# Side-chain substitutions in a minibinder against an Escherichia coli YhcH/YjgK/YiaL family protein

The target is a YhcH/YjgK/YiaL family protein from Escherichia coli. Its binding site comprises a helical face, a loop and a strand, and the binder is a helical protein of 68 residues. All structures and binding effects described here are computed, not measured.

Target sequence: MFTSKLNEINKFKFIDRDLLAIIDFSRKLIINCQDTGKYDINEDAFIIIADDYTDAPDKKKWEVHEQYIDIQILLSGREYIGFTNSSMVVEENYLNEKDIAFGSIQSNENILLLEPGELAIFYPGEPHRPLCSKGKRELVKKAIVKVHKRVLDK

Starting binder sequence: NRAENEKAVRQARAFVLAFSETVLESGDPEAEAKVERLKELFDSLVASGEIYTASFLELTAELEKATQ

Predicted complex (target, then binder):
Amino acid sequence: MFTSKLNEINKFKFIDRDLLAIIDFSRKLIINCQDTGKYDINEDAFIIIADDYTDAPDKKKWEVHEQYIDIQILLSGREYIGFTNSSMVVEENYLNEKDIAFGSIQSNENILLLEPGELAIFYPGEPHRPLCSKGKRELVKKAIVKVHKRVLDK
Amino acid sequence: NRAENEKAVRQARAFVLAFSETVLESGDPEAEAKVERLKELFDSLVASGEIYTASFLELTAELEKATQ
């Protein structure tokens, strides 16, 4: 897992160059349009811009992906995202159909606060619980950039 | 309908602007010419009054040609 401000991420040279290029293209697109929907970038990457509601963590599911790198960008509102170094116990498996599985974490839960203009990168195999709040449901707008893991294969 | 067309135009414009900025930053000596051709394609699609999935795919293909 990695987190940064969207407009400051290019300085981190340890991040894969092709991944950074996709993130930078996404930043340029988001500046010009935040309409909800799916935006194809190239054969390896797309963006989903969505409105959604946060809720108490116990009402949100832990999820994991196997094929796509998951880049969570907050555009408006306030979002907490659970993350962990532990493995997820899979309870609902849609990895073949939708590249997603849901489950539970047995220990070592951590929480990340995203503010508008911040992002988190979750690599394949990294469990996360998005759309959490510290109380009441809140409306957020977010961009989810999906990048196929083959982008990292050179 | 008109609302769907207006949204599709906004989405396509955002893509064209993001791609144009990327090309201009690339150091390609033909960058300005490629961006001009892209703007001409986009203007043509707007003038026709319709932008939908097929038109966006054509735009994507033209962007790929422009980077070769």
């Amino acid at each position: 897992m990695f987190t940064s401000k969207l407009n400051e991420i290019n300085k981190f040279k340890f991040i894969d160059r092709d991944l950074l290029a996709i993130i930078d293209f996404s930043r340029k697109l988001i500046i010009n349009c935040q309409d909800t929907g799916k935006y194809d970038i190239n054969e390896d990457a797309f963006i989903i811009i969505a409105d959604d509601y946060t809720d108490a963590p116990d009402k949100k599911k832990w999820e994991v992906h196997e094929q796509y790198i998951d880049i969570q960008i907050l555009l408006s509102g306030r979002e907490y995202i659970g993350f962990t170094n532990s493995s997820m116990v899979v309870e609902e498996n849609y990895l073949n159909e939708k590249d997603i599985a849901f489950g539970s974490i047995q220990s070592n839960e951590n929480i990340l606060l995203l503010e508008p203009g911040e992002l988190a990168i979750f690599y394949p195999g990294e469990p996360h619980r998005p759309l959490c709040s510290k109380g009441k449901r809140e409306l957020v707008k977010k961009a989810i950039v999906k990048v196929h893991k083959r982008v990292l294969d050179k | 309908n008109r609302a769907e067309n207006e949204k599709a135009v906004r989405q396509a414009r955002a893509f064209v602007l993001a791609f144009s900025e990327t090309v201009l930053e690339s150091g390609d000596p033909e960058a300005e010419a490629k961006v001009e051709r892209l703007k001409e394609l986009f203007d043509s699609l707007v003038a026709s009054g319709e932008i939908y999935t097929a038109s966006f795919l054509e735009l994507t293909a033209e962007l790929e040609k422009a980077t070769q």

The target's helical face presents hydrophobic Phe25 and Leu29 alongside Asp24, Lys28 and Asn32. The loop contributes Cys33, Asp35 and Thr36, and the strand runs from Gly37 to Asn42. The starting design, which serves as the first lead, meets this site with helix 1. Each trial modifies the current lead and is compared with it.

## Trial 1

Binder Glu25 in helix 1, which forms a salt bridge with target Lys28 but lies near the like charge of target Asp24, changes to Tyr. The variant is predicted to bind far more weakly, and no reliable pose emerges. Losing the salt bridge probably costs more than relieving the repulsion gains.

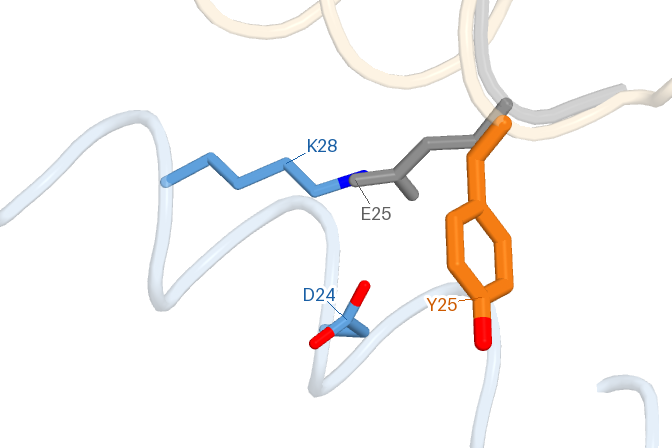
Glu25 to Tyr beside target Asp24 and Lys28, with the old side chain gray, the new one orange and target residues blue. In every panel, a dashed line is a polar contact in that particular model; the text counts only contacts that most of the models share.

## Trial 2

The binder receives Val9 to Leu in helix 1, with Leu57 to Arg and Lys65 to Glu in helix 3. None of the original residues consistently touches the target. The result is a better predicted binder and becomes the current lead. Only Arg57 reaches the target, grazing Asp40. Their opposite charges may help, but the gain cannot be assigned to one substitution.

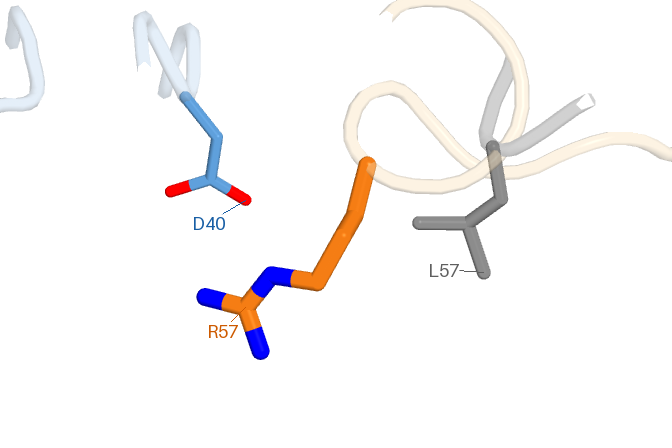
Leu57 to Arg, with target Asp40.

## Trial 3

Binder Gln11, which packs against and hydrogen-bonds to target Tyr39, becomes Ile. Binder Ala18, nestled against target Phe25, Lys28 and Leu29, becomes Met. Predicted binding is much weaker, and the binder's placement is uncertain. Ile cannot make the side-chain hydrogen bond, and Met may crowd a space suited to a methyl group.

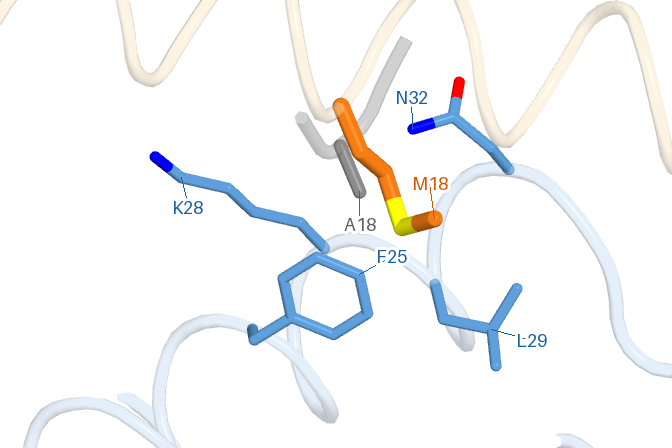
Ala18 to Met among target Phe25, Lys28, Leu29 and Asn32.

## Trial 4

Arg10 to Met replaces the binder's salt-bridge partner for target Asp35, while Leu17 to Phe alters a residue resting on target Asn32. This is a far poorer predicted binder, with no dependable pose. The lost charge pair is a plausible cause, although the bulkier ring may contribute.

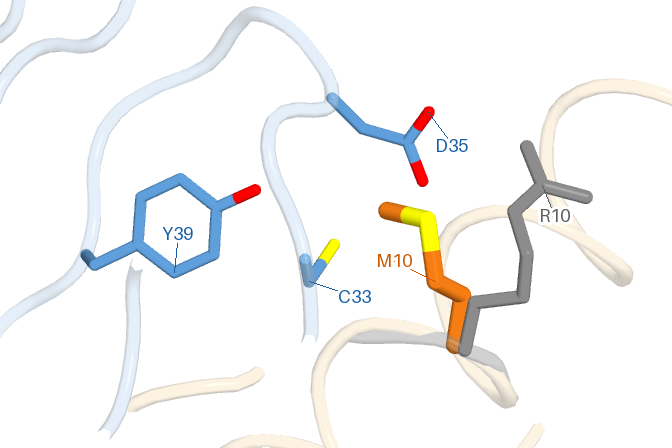
Arg10 to Met, overlaid on the earlier design's pose, with target Cys33, Asp35 and Tyr39.

## Trial 5

The binder's substitutions are Leu17 to Thr, Ala18 to Trp and Thr22 to Asp. Leu17 contacts target Asn32, Ala18 sits against Phe25, Lys28 and Leu29, and Thr22 hydrogen-bonds to Lys28. The combination is predicted to bind much more weakly and yields no trustworthy complex. Trp may be too large for position 18, and Thr and Asp also favor helices less than Leu and Ala do.

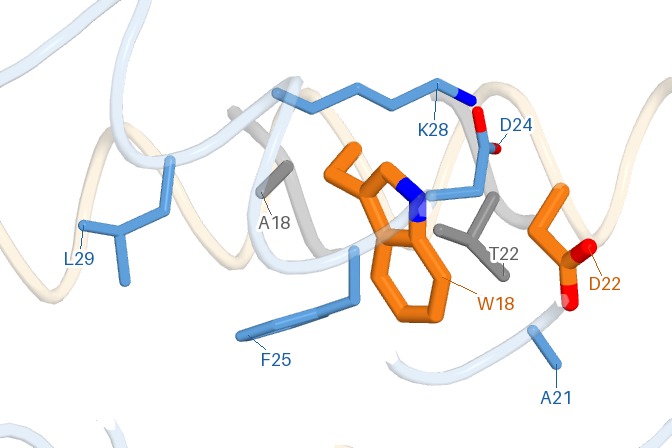
Ala18 to Trp and Thr22 to Asp, with target Asp24, Phe25, Lys28 and Leu29.

## Trial 6

Binder Phe15, in contact with target Phe25, Leu29, Asp40 and Ile41, changes to Arg. Binder Glu21, lying against target Lys28, changes to Lys. Predicted binding weakens sharply, leaving the pose unresolved. Either substitution could be responsible, since one puts a charge on a largely hydrophobic patch and the other brings like charges together.

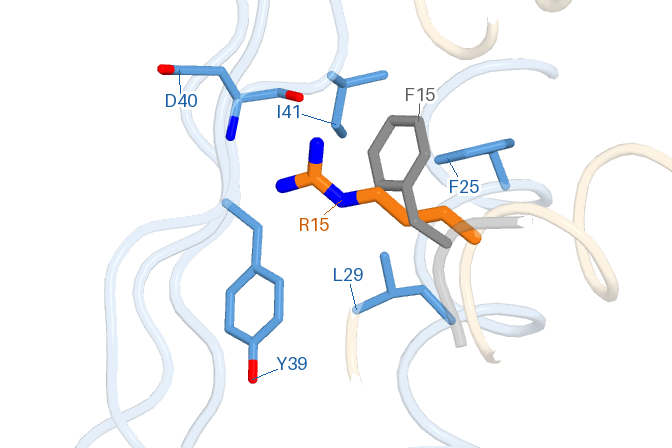
Phe15 to Arg, overlaid on the earlier design's pose, with target Phe25, Leu29, Tyr39, Asp40 and Ile41.

## Trial 7

Binder Glu21, the neighbor of target Lys28, becomes Ser. Predicted binding is about the same, and the current lead stays. Ser still packs against Lys28, suggesting that a negative charge is dispensable here.

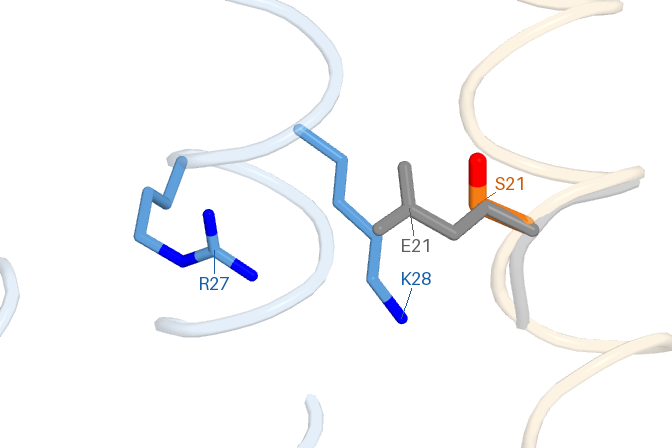
Glu21 to Ser near target Arg27 and Lys28.

## Trial 8

Ala54 to Ile alters a binder loop residue with no steady target contact. The variant is predicted to bind more tightly and takes over as the current lead. Ile54 also stays clear of the target, but binder Gln11 gains a hydrogen bond to the backbone of target Thr36. The effect may be indirect, and the contacts do not reveal how it arises.

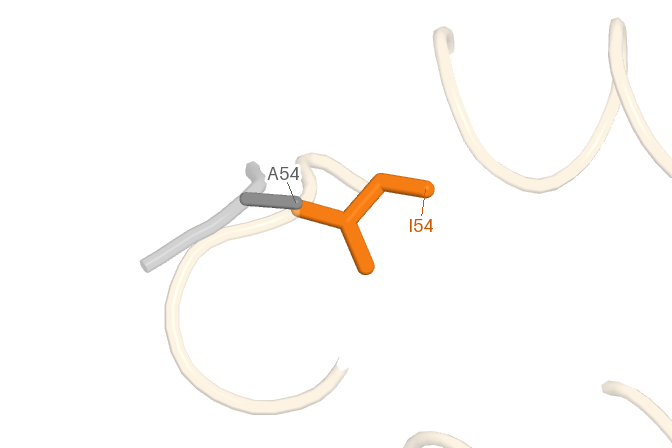
Ala54 to Ile, with no target residue close enough to draw.

## Trial 9

The binder takes Gln11 to Tyr, Ala18 to Met and Glu21 to Tyr. Gln11 hydrogen-bonds to target Thr36 and Tyr39, Ala18 meets Phe25, Lys28 and Leu29, and Glu21 touches Lys28. A much poorer predicted binder results, without a credible pose. Each side chain grows, so crowding is plausible, and Tyr is unlikely to reproduce the hydrogen bonds of Gln11.

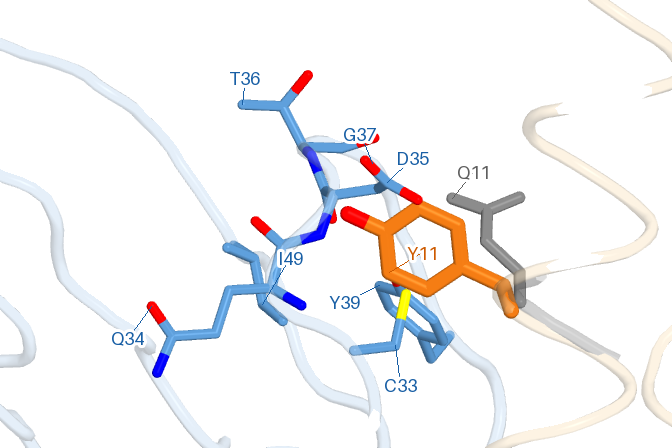
Gln11 to Tyr, overlaid on the earlier design's pose, with target Asp35, Thr36, Gly37 and Tyr39.

## Trial 10

Binder Ala14, which packs against target Asn32 and Cys33, becomes Ile. This variant is predicted to bind far more weakly. Ile14 touches target Leu29 and Cys33. Binder Gln11 trades its bond to the Thr36 backbone for one to the Lys38 backbone, and binder Phe56 gains contact with Ile41 and Asn42. Binder Lys7 loses its hold on Asp35 and Thr36. The branched side chain apparently pushes helix 1 out of position against the target loop.

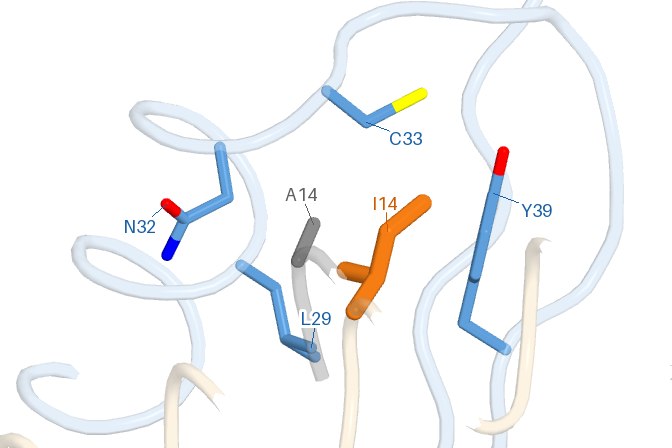
Ala14 to Ile among target Leu29, Asn32, Cys33 and Tyr39.

## Trial 11

Ala14 to Val and Leu17 to Phe enlarge binder residues that both touch target Asn32, with Ala14 also meeting Cys33. The pair makes a far poorer predicted binder. Both positions keep their partners and Val14 also reaches target Leu29, but binder Lys7 no longer packs against Asp35. The resemblance to trial 10 points to crowding at position 14, though Phe17 may share the blame.

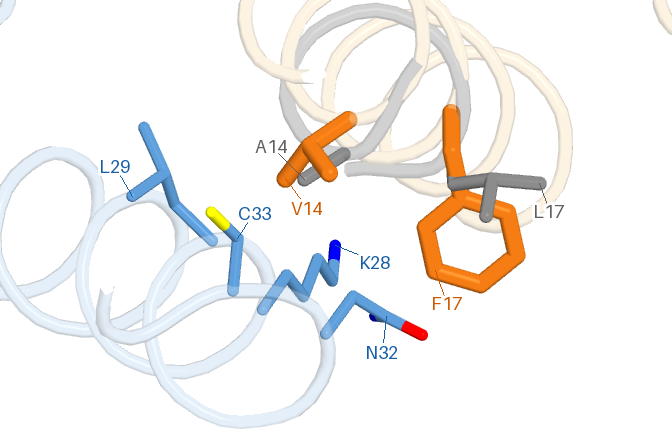
Ala14 to Val and Leu17 to Phe, with target Lys28, Leu29, Asn32 and Cys33.

## Trial 12

Binder Lys7 and Glu21 both change to Arg. Lys7 lies against target Asp35 and hydrogen-bonds to the Thr36 backbone, while Glu21 touches Lys28. The variant is predicted to bind much more weakly. Both arginines retain these contacts, and Arg7 adds another hydrogen bond to Thr36, so the contacts alone do not explain the loss. Repulsion between Arg21 and target Lys28 is a possibility consistent with trials 6 and 7.

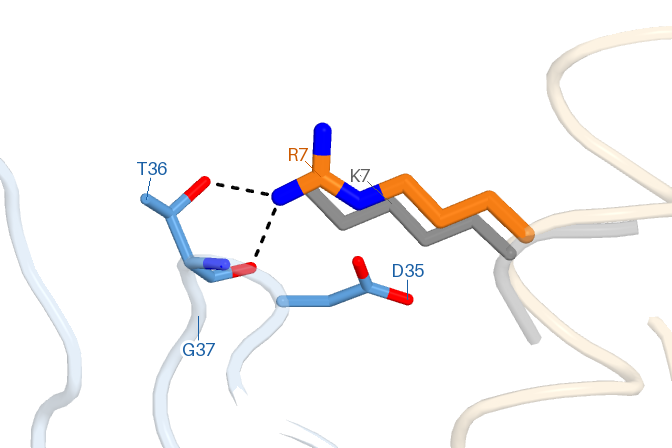
Lys7 to Arg beside target Asp35, Thr36 and Gly37.

## Trial 13

This trial combines Ala14 to Val, Phe19 to Val and Phe56 to Asn in the binder. Ala14 touches target Asn32 and Cys33, Phe19 brushes Phe25, and Phe56 in helix 3 rests on Tyr39 and Asp40. Predicted binding is far weaker. Val14 adds target Leu29, Val19 packs against Phe25, and Asn56 keeps Tyr39 while hydrogen-bonding to the Asp40 backbone. Binder Phe15 also reaches Tyr39. Crowding at position 14 or the loss of the aromatic rings may outweigh these additions.

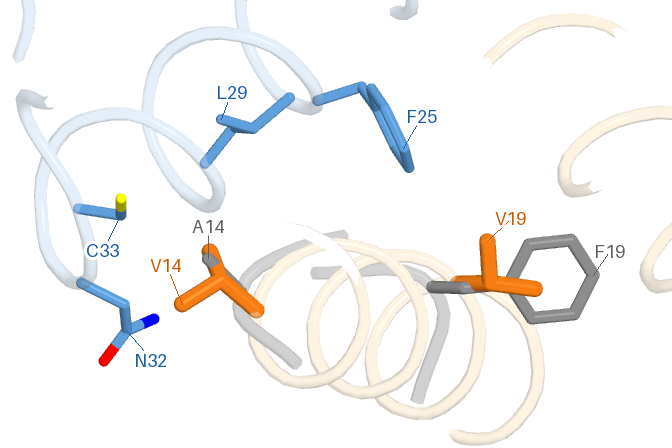
Ala14 to Val and Phe19 to Val, with target Phe25, Leu29, Asn32 and Cys33.

## Trial 14

Binder Asn1, with no steady target contact, becomes Ser, and Thr60 in helix 3, which just reaches target Ile41, becomes Lys. The design is predicted to bind more tightly and becomes the current lead. Lys60 packs against target Asn42, while binder Phe15 loses contact with Ile41. The longer side chain may extend the interface along the strand, although its effect is not separated from that of Ser1.

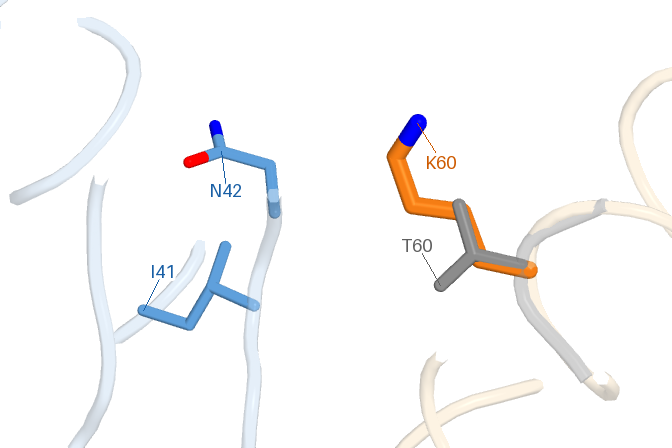
Thr60 to Lys near target Ile41 and Asn42.

## Trial 15

The binder receives Phe19 to Leu, Glu21 to Asp and Glu25 to Leu. Phe19 skims target Phe25, Glu21 touches Lys28, and Glu25 forms a salt bridge with Lys28 near Asp24. The outcome is a far poorer predicted binder whose position is uncertain. As in trial 1, the salt-bridging carboxylate is removed, which may suffice to explain the decline.

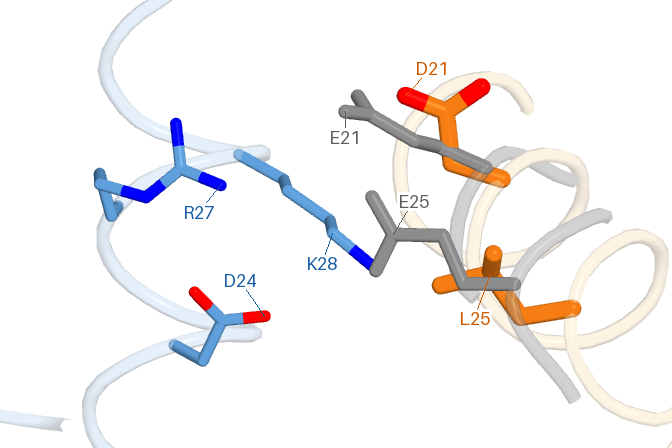
Glu25 to Leu and Glu21 to Asp, with target Asp24, Arg27 and Lys28.

## Trial 16

Binder Arg57, which has no steady target contact in the current lead, changes to Lys. Predicted binding is essentially unchanged, and the substitution is not kept. Lys preserves the charge and likewise makes no lasting contact, so either appears acceptable.

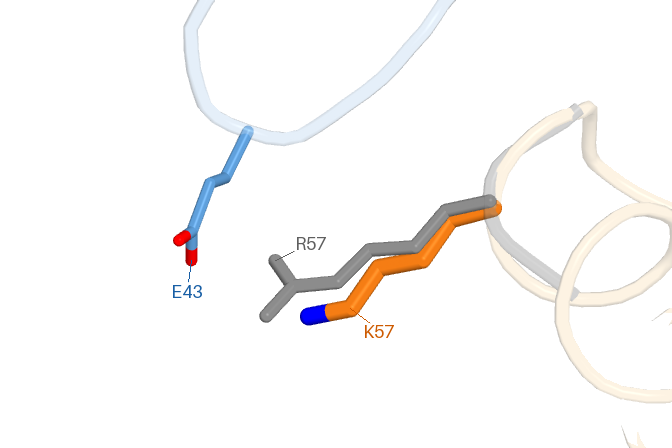
Arg57 to Lys, with target Glu43.

## Trial 17

Glu30 to Asp shortens a binder loop residue that does not steadily engage the target. The variant is a comparable predicted binder, and the current lead stands. Asp30 also stays off the interface, as might be expected for so conservative a change.

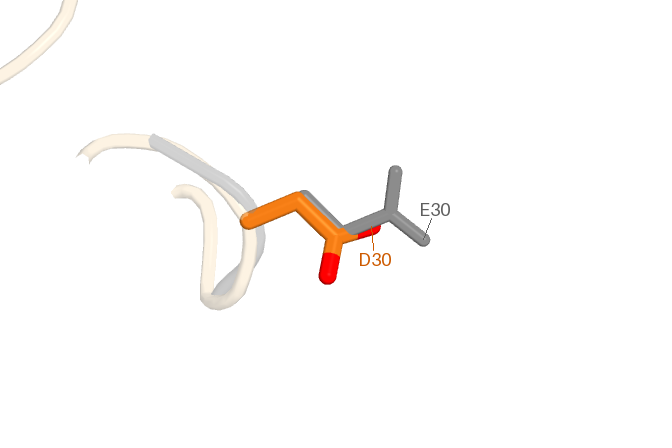
Glu30 to Asp, with no target residue close enough to draw.

## The final design and the preferences of the site

The best design is that of trial 14, which carries Asn1 to Ser, Val9 to Leu, Ala54 to Ile, Leu57 to Arg, Thr60 to Lys and Lys65 to Glu. It is predicted to bind far more tightly than the starting design, and its interface is modelled with confidence.

Final binder sequence: SRAENEKALRQARAFVLAFSETVLESGDPEAEAKVERLKELFDSLVASGEIYTISFRELKAELEEATQ

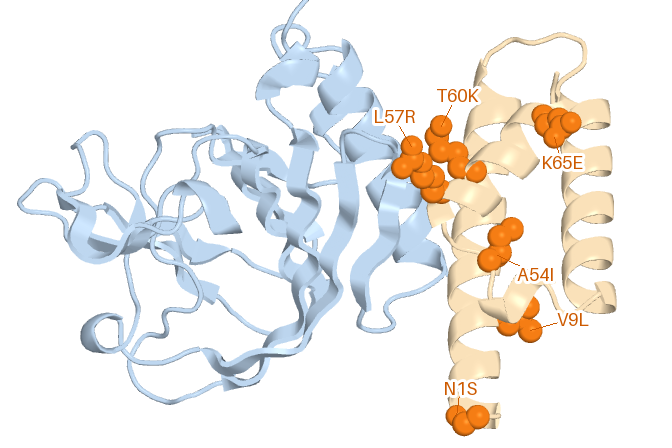
The final complex, with the target pale blue, the binder pale orange and side chains that differ from the start shown as orange spheres.

The predictions favor preserving the contact face of helix 1 and making changes around it. At the center, they favor small residues, with binder Ala14 against target Asn32 and Cys33, and Ala18 against Phe25, Lys28 and Leu29. Beside these, hydrophobic Phe15 covers target Phe25 and Leu29, and Leu17 rests on Asn32.

Polar groups secure both ends. Binder Lys7 and Arg10 supply positive charge near target Asp35, and Gln11 hydrogen-bonds to Thr36 and Tyr39. Target Lys28 takes a hydrogen bond from binder Thr22 and a salt bridge from Glu25, while position 21 accepts Glu or Ser. On helix 3, aromatic Phe56 and the long side chain of Lys60 line the target strand.

The clearest changes to avoid are branched bulk at position 14 and loss of the carboxylate at position 25, each supported by a lone substitution. On the less direct evidence of combined substitutions, the predictions also disfavor enlarging Ala18, placing positive charge at position 21, and replacing Arg10, Gln11 or Phe15.